# Tuning a nanobody against a Planktomarina DUF2513 protein

The target is a DUF2513 domain-containing protein from Planktomarina, possibly just one domain of it. All structures and binding effects described here are predicted, and none has been measured.

Target sequence: MKSDDDFIRQLLLECEQSDDIHLVARLRLNPSNDELKRYHHIKLLSDAGYFTPVGKHVYRMTNQGYDYLEAIKNETVWAKTKEEVTKLGGATVDMIKDIAVALIKREFAEKLGISL

Starting nanobody: QVQLQESGGGLVQAGGSLRLSCAASGSISSFNDMGWYRQAPGKEREFVAAIILRSTTLYADSVKGRFTISRDNAKNTVYLQMNSLKPEDTAVYYCAVYSDIGGEYTYWGQGTQVTVSS

Co-folded model of the target and the binder:
């Protein structure tokens, strides 16, 4: 559970850092467990709307994917978000995004002297 | 290097509306957080509105419900729709690009004057 959220975050970071902002999800003969895990997570994230296929075995990040990544990309925000998720006993991806967004908004509000 | 150009300022009667635009050029993307600040004569520059995390909006308390920030990612342009304007809204309005969470600024525009007559 905890490692799956970190893995999903790393997939999104990998995609953002690629030259064409794409991921390749191709299985070779006799794939390792890590290759299988990556392949299946990309497919599941595509089904959930975070990636979309743009070619055979090739995926790009959707706007939903970018919105999530931007919320959880910062290491300090991510660490605080995981602490809050642990207090709740787990969270969906949408809940994780909402927690991260709330933390960032609170930091901006404190610095800017505004009410949320 | 980023250049910001504000436009849309002017003179308007209280209760009126204006729409400010800020066109960004140079090394900028839809992922940069952007915002508006204003400075009245003899006062410190103050926060007005920001669009962060591609689509999340923040507003100063004094403008909530009257001002709306939006962004056209294809044009790298941010807008400020200002409705129900008051004389207290009179200021030079500046566009800004944030470099980090919590408001380290990398670039500012030169500003556009908004004057609201009573």
């Amino acid at each position: 559970m905890k490692s799956d959220d970190d893995f999903i975050r790393q997939l999104l970071l990998e995609c953002e850092q690629s030259d064409d902002i794409h991921l390749v999800a191709r299985l070779r003969l006799n794939p390792s467990n890590d290759e299988l895990k990556r392949y299946h997570h990309i497919k599941l994230l595509s089904d959930a709307g975070y990636f979309t296929p743009v070619g055979k075995h090739v995926y790009r990040m959707t706007n939903q994917g970018y919105d999530y990544l931007e919320a959880i990309k910062n290491e300090t925000v991510w660490a605080k978000t995981k602490e809050e998720v642990t207090k709740l006993g787990g969270a969906t991806v949408d809940m994780i995004k909402d927690i991260a967004v709330a933390l960032i908004k609170r930091e901006f509000a404190e610095k800017l002297g505004i009410s949320l | 290097q980023v250049q910001l150009q504000e436009s849309g300022g002017g003179l308007v009667q209280a209760g009126g509306s204006l729409r400010l635009s800020c066109a960004a050029s140079g090394s900028i993307s839809s992922f940069n957080d952007m915002g508006w600040y204003r400075q009245a004569p003899g006062k410190e520059r103050e926060f007005v509105a920001a669009i962060i995390l591609r689509s999340t909006t923040l507003y100063a308390d004094s403008v909530k419900g009257r001002f709306t920030i939006s962004r056209d990612n294809a044009k790298n342009t941010v807008y400020l729709q200002m409705n129900s304007l008051k004389p207290e809204d009179t200021a030079v309005y500046y566009c800004a690009v944030y470099s980090d969470i919590g408001g380290e600024y990398t670039y500012w525009g030169q500003g556009t004057q908004v004057t609201v007559s009573s």

Residues are numbered sequentially along each chain, not by an antibody scheme. The nanobody sits against a largely helical surface. In its first binding loop, CDR1, Phe31 rests on the target's Tyr66 and Glu70. In CDR2, Leu53 meets target Glu70, Val101 and Ile104, Arg54 forms a salt bridge with target Asp67, and Thr56 lies against target Lys105. The target's Phe108 is flanked by the binder's Ile52 and Leu58 and by Ile101 of CDR3. In the framework, Phe47 covers target Leu112 and Ile114, while Asp61 and Lys64 hydrogen-bond to target Ser115.

Each step mutates the nanobody and compares it with the parent sequence, the best design up to that point.

## Step 1: Positions 55 and 103

Serine 55 to aspartate and glycine 103 to aspartate together leave computed binding about level. Ser55 in CDR2 only grazes the target's Asp67, and Gly103 in CDR3 only grazes its Phe108. Neither aspartate finds a lasting partner, and binder Arg54 leaves target Tyr66. There seems to be little to lose at these two positions. The parent sequence stays.

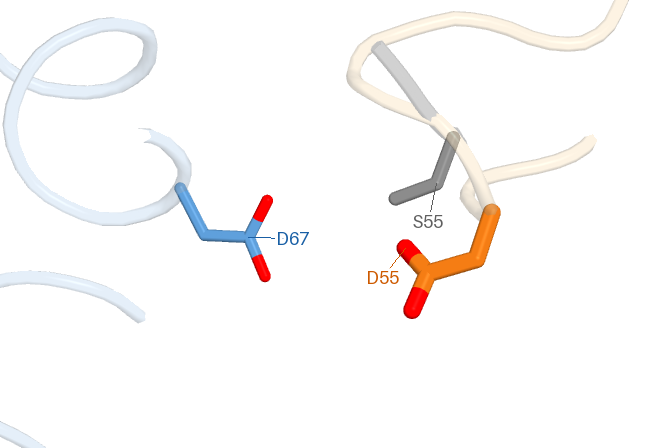
Serine 55 to aspartate near target Asp67, with the old side chain in gray, the new one in orange and the target in blue. These views use one predicted model apiece and draw its polar contacts as dashes; the text follows the consensus of the predictions, so the two can differ.

## Step 2: Positions 31 and 103

With phenylalanine 31 to tryptophan and glycine 103 to leucine, computed binding goes up. Trp31 keeps the packing on target Tyr66 and Glu70, extends to Asn63 and hydrogen-bonds to Asp67, something phenylalanine's ring cannot do. Leu103 puts a hydrophobic side chain against target Phe108 and Leu112. Meanwhile, binder Arg54 lets go of target Asn63 and Tyr66, and binder Ile101 leaves target Asn74. Either mutation could account for the gain, and both enter the parent sequence.

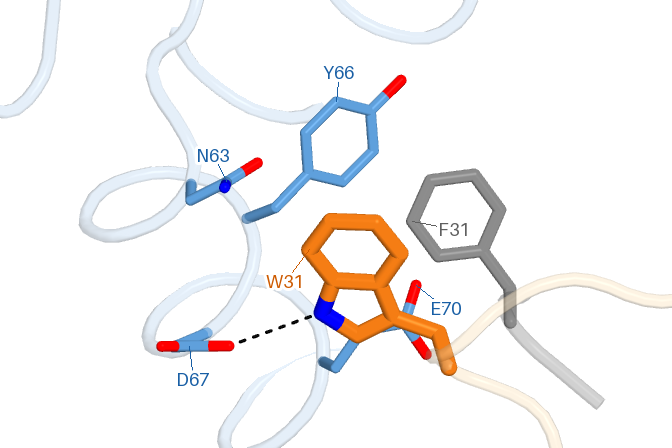
Phenylalanine 31 to tryptophan, with target Asn63, Tyr66, Asp67 and Glu70.

## Step 3: Positions 59 and 103

Tyrosine 59 to proline, paired with leucine 103 to valine, sends computed binding down. The shorter valine no longer reaches target Phe108 and Leu112, although binder Ala50 and Tyr98 now meet Phe108. Position 59 is marginal to the interface before and after, but proline could strain the backbone there. Either effect may be responsible, and neither mutation is kept.

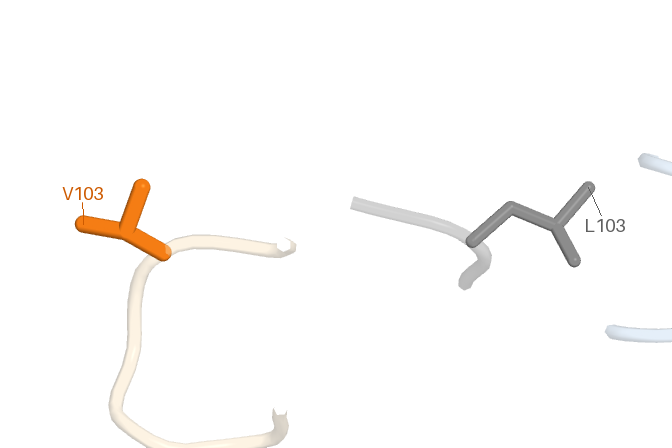
Leucine 103 to valine, with the old binder overlaid on the new pose and no target residue near enough to draw.

## Step 4: Positions 31 and 103

Tryptophan 31 to tyrosine and leucine 103 to isoleucine make little difference to computed binding. Tyr31 gives up target Asn63 but still lies on Tyr66 and Glu70 and hydrogen-bonds to Asp67. Ile103 keeps target Phe108 and Leu112 and adds Lys111, while binder Tyr98 also meets Phe108. Both replacements preserve much of the original chemistry, which may explain the tie. The parent sequence is unchanged.

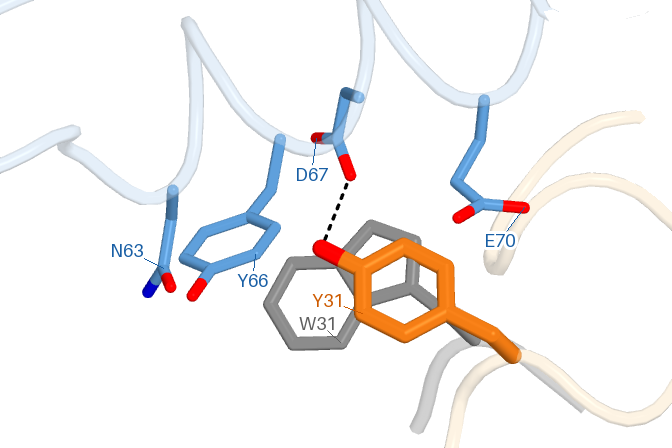
Tryptophan 31 to tyrosine beside target Asn63, Tyr66, Asp67 and Glu70.

## Step 5: Positions 31 and 53

After tryptophan 31 to isoleucine and leucine 53 to arginine, computed binding goes down sharply. The complex cannot be modelled reliably, so only the old contacts offer clues. Isoleucine lacks the ring and hydrogen-bond donor that Trp31 presents to target Tyr66 and Asp67, and arginine brings a charge to a spot beside the target's hydrophobic Val101 and Ile104. Both mutations are dropped.

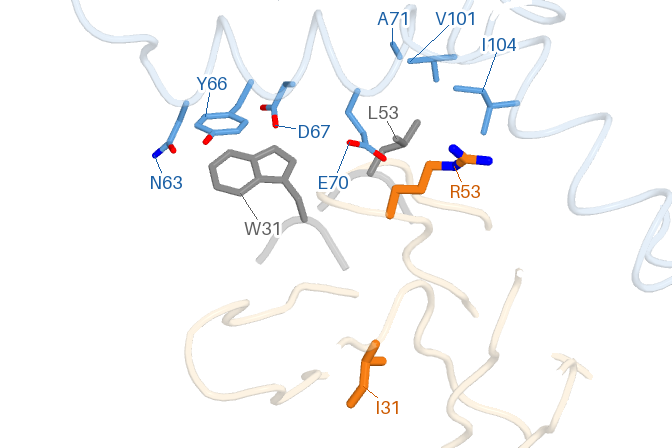
Leucine 53 to arginine and tryptophan 31 to isoleucine, with target residues including Tyr66, Asp67, Glu70, Val101 and Ile104.

## Step 6: Position 53

Leucine 53 to phenylalanine, on its own, takes computed binding far down. Again there is no trustworthy pose. Leucine fits among target Glu70, Val101 and Ile104, and since phenylalanine is also hydrophobic, the likely problem is its larger, rigid ring. Shape appears to matter here as well as chemistry. Leu53 stays.

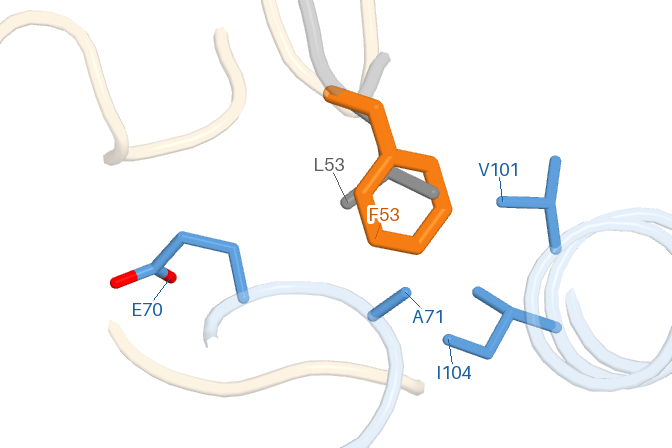
Leucine 53 to phenylalanine among target Glu70, Ala71, Val101 and Ile104.

## Step 7: Positions 56 and 103

Combining threonine 56 to lysine with leucine 103 to aspartate brings a steep drop in computed binding. No dependable pose emerges. In the parent sequence, Thr56 lies on target Val101 and Lys105, so a lysine could face a like charge. Aspartate would also forfeit Leu103's hydrophobic contact with target Phe108 and Leu112. The two effects cannot be separated, and the pair is discarded.

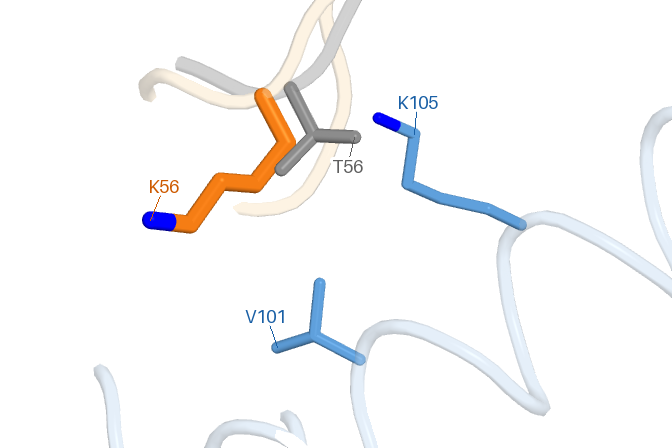
Threonine 56 to lysine next to target Val101 and Lys105.

## Step 8: Position 102

Glycine 102 to tyrosine makes computed binding go down. Where glycine only brushes target Phe108 and Lys111, tyrosine lies against Asn74, Glu107 and Lys111 and makes a backbone hydrogen bond to Lys111. Binder Ile101 also gains contact with target Ile104 and Phe108. These added contacts do not explain the loss, a reminder that more touching need not mean a better design. Gly102 remains.

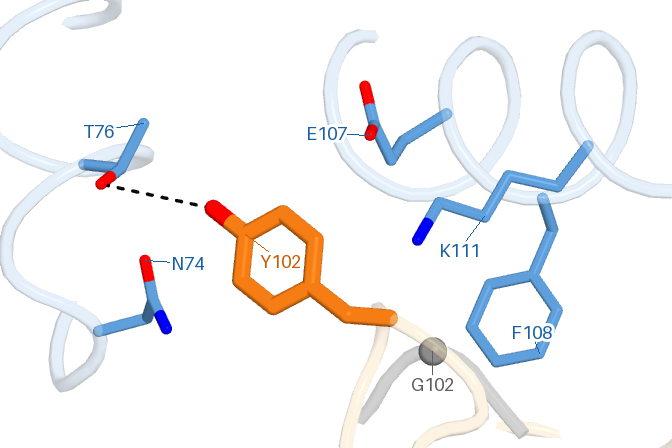
Glycine 102 to tyrosine, with target Asn74, Thr76, Glu107, Phe108 and Lys111.

## Step 9: Positions 56 and 98

Computed binding goes up with threonine 56 to isoleucine and tyrosine 98 to phenylalanine. Ile56 stays on target Lys105, whose long carbon stem suits a nonpolar neighbor, though it leaves Val101 in this model. In CDR3, Tyr98 has no stable partner, whereas Phe98 rests on target Phe108. Binder Ile101 gains target Asn74, Ile104 and Glu107. Both mutations remove a hydroxyl and may improve hydrophobic packing, but their shares are unknown. Both join the parent sequence.

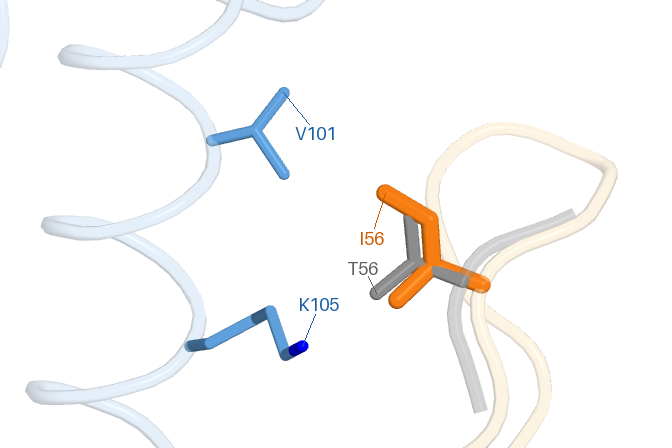
Threonine 56 to isoleucine alongside target Val101 and Lys105.

## Step 10: Positions 101 and 102

Isoleucine 101 to histidine plus glycine 102 to tryptophan holds computed binding roughly steady. His101 trades packing on target Asn74, Ile104, Glu107 and Phe108 for a hydrogen bond to Glu70. Trp102, far larger than glycine, covers target Asn74, Val77 and Glu107, hydrogen-bonds to Asn74 and makes a backbone hydrogen bond to Lys111. Gains and losses may cancel, and the parent sequence stands.

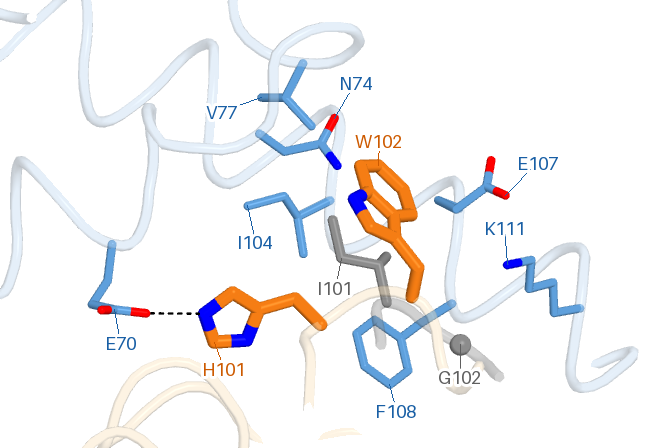
Isoleucine 101 to histidine and glycine 102 to tryptophan, with target residues including Glu70, Asn74, Val77, Glu107 and Lys111.

## Step 11: Positions 100 and 103

When aspartate 100 to proline accompanies leucine 103 to aspartate, computed binding goes down. Pro100 settles on target Phe108, which Asp100 only skims. Leu103 now rests on target Lys111 in the parent sequence, and Asp103 makes no lasting contact despite its opposite charge. The lost packing or a stiffer CDR3 could be the cause. Neither mutation is retained.

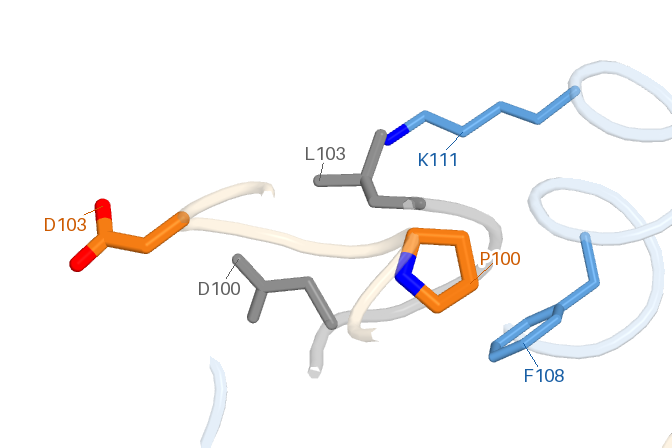
Aspartate 100 to proline and leucine 103 to aspartate near target Phe108 and Lys111.

## Step 12: Position 102

Glycine 102 to tyrosine, tried on the current parent sequence, leaves computed binding essentially unchanged. Like glycine, the tyrosine only skirts the target, here at Asn74, Thr76, Glu107 and Lys111, and binder Ile101 loses target Asn74. The contrast with step 8 suggests that a mutation's effect depends on the surrounding sequence. Glycine is kept.

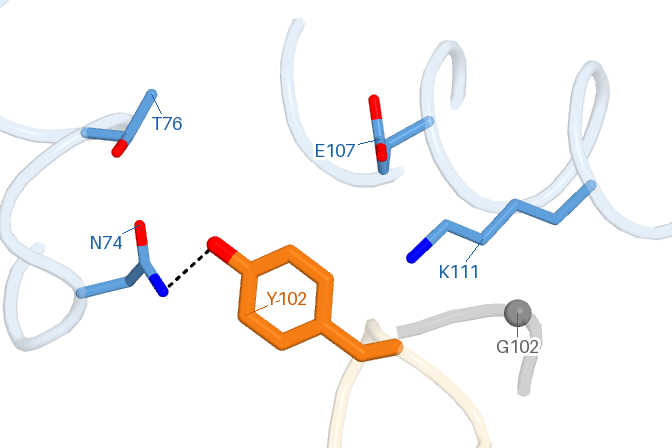
Glycine 102 to tyrosine with target Asn74, Thr76, Glu107 and Lys111, the old binder overlaid on the new pose.

## Step 13: Positions 101 and 103

Isoleucine 101 to glutamate and leucine 103 to glutamine bring computed binding down. Neither polar side chain holds on to the target, so the packing around its Ile104, Phe108 and Lys111 is lost at these positions, and the nanobody shifts. Binder Trp31 loses its hydrogen bond to target Asp67, Phe47 leaves target Leu112, and Leu53 leaves target Glu70. New contacts from binder Asp33, Ala50 and Ile56 apparently do not compensate. The parent sequence is retained.

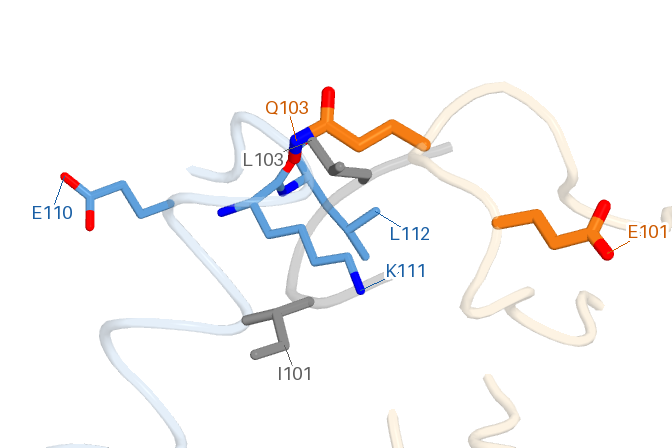
Isoleucine 101 to glutamate and leucine 103 to glutamine with target Glu110, Lys111 and Leu112, the old binder overlaid on the new pose.

## Step 14: Positions 53 and 59

Leucine 53 to asparagine, together with tyrosine 59 to lysine, drives computed binding down a long way. The nanobody finds no convincing placement. Tyr59 only brushes target Ile114 and Ser115, whereas Leu53 sits against target Glu70 and Val101. The polar asparagine is therefore the likelier cause, in keeping with steps 5 and 6, though the lysine may contribute. Both are set aside.

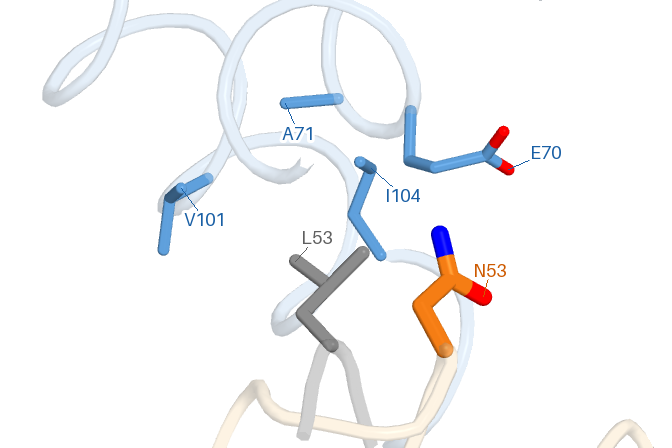
Leucine 53 to asparagine amid target Glu70, Ala71, Val101 and Ile104.

## Step 15: Position 56

With isoleucine 56 to arginine, computed binding goes down. Arginine exchanges target Lys105 for Val101 and brings its positive charge close to target Lys97. Binder Trp31 also loses its hydrogen bond to target Asp67, and binder Ile101 leaves target Glu107. Repulsion is a plausible reason and would fit the lysine in step 7 too. Ile56 stays.

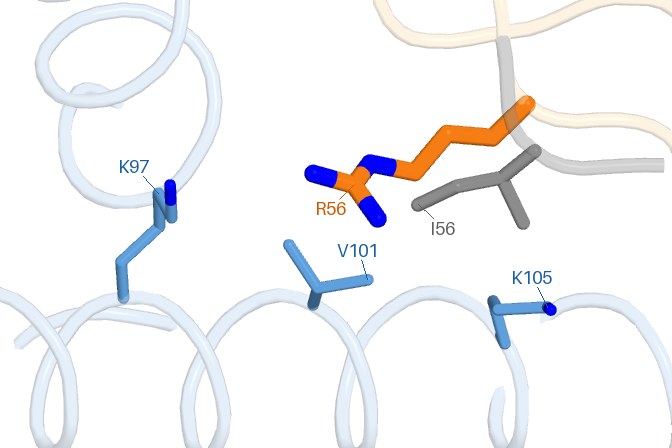
Isoleucine 56 to arginine near target Lys97, Val101 and Lys105.

## Step 16: Position 52

Isoleucine 52 to valine lowers computed binding. Valine still touches target Phe108 but is one carbon smaller, and binder Trp31 loses its hydrogen bond to target Asp67. A looser fit at Phe108 may alter how the neighboring loop sits. The parent sequence keeps isoleucine.

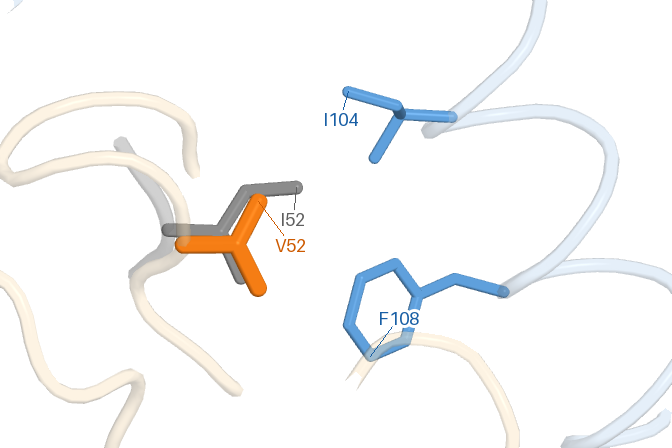
Isoleucine 52 to valine beside target Ile104 and Phe108.

## Step 17: Position 32

Asparagine 32 to threonine sends computed binding up. Neither side chain makes a lasting contact with the target, so contacts do not account for the gain. Threonine might help shape CDR1 next to Trp31, but that is conjecture. Thr32 enters the parent sequence.

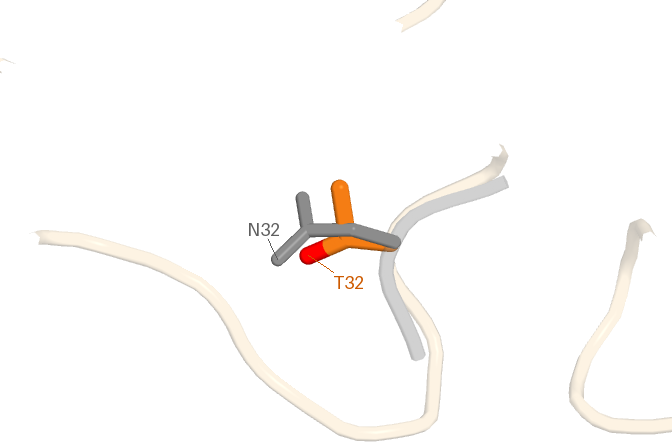
Asparagine 32 to threonine, with no target residue near enough to draw.

## Step 18: Position 31

Tryptophan 31 to tyrosine, this time alone, takes computed binding down. Tyrosine keeps target Tyr66 and Glu70 but loses Asn63 and Asp67, including the hydrogen bond, while binder Leu103 gains target Phe108. In step 4, on an earlier parent sequence and alongside Ile103, tyrosine keeps that bond and the design ties. This suggests that reaching Asp67 matters, and Trp31 is retained.

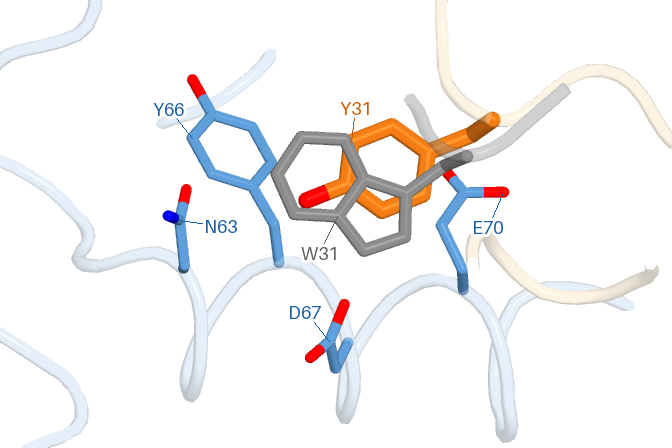
Tryptophan 31 to tyrosine against target Asn63, Tyr66, Asp67 and Glu70.

## The resulting design

The best design is the one from step 17, carrying Trp31, Thr32, Ile56, Phe98 and Leu103. Its computed binding is far above that of the starting nanobody, although confidence in the predicted interface is only moderate.

Final nanobody: QVQLQESGGGLVQAGGSLRLSCAASGSISSWTDMGWYRQAPGKEREFVAAIILRSITLYADSVKGRFTISRDNAKNTVYLQMNSLKPEDTAVYYCAVFSDIGLEYTYWGQGTQVTVSS

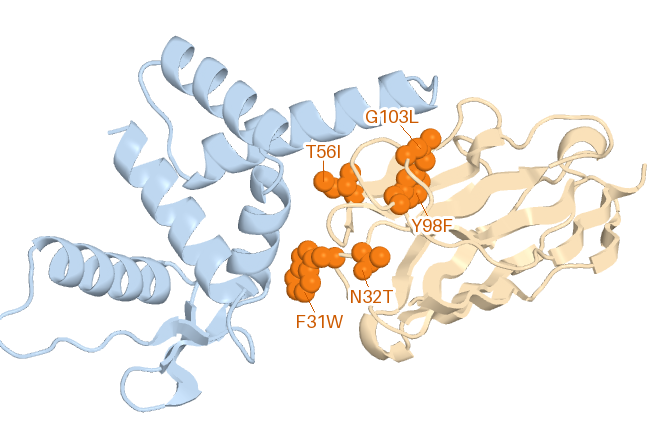
The final complex, with the target in pale blue, the binder in pale orange and side chains that differ from the start as orange spheres.

## What this target wants from a binder

The predictions favor hydrophobic packing around the target's Phe108, supplied by binder Ile52, Leu58, Phe98 and Ile101, with Phe47 and Leu103 on neighboring target Leu112. Binder position 53 appears the most demanding, preferring leucine against target Glu70, Val101 and Ile104. Position 56 does best with an uncharged side chain beside target Val101 and Lys105, and position 103 with leucine or perhaps isoleucine.

At binder position 31, the predictions favor a large aromatic residue that covers target Tyr66 and donates a hydrogen bond to Asp67, preferably tryptophan. Threonine is favored next door for reasons the contacts do not reveal. Binder Arg54's salt bridge to target Asp67 and the hydrogen bonds from Asp61 and Lys64 to target Ser115 persist, though they are never tested by mutation.

The predictions argue against bulkier or polar residues at binder position 53, positive charge at 56 and a smaller side chain at 52. With less certainty, because those mutations come in pairs, they also discourage replacing Ile101 with an acidic residue or Leu103 with a short or polar one. Large aromatics at 102 bring no computed benefit.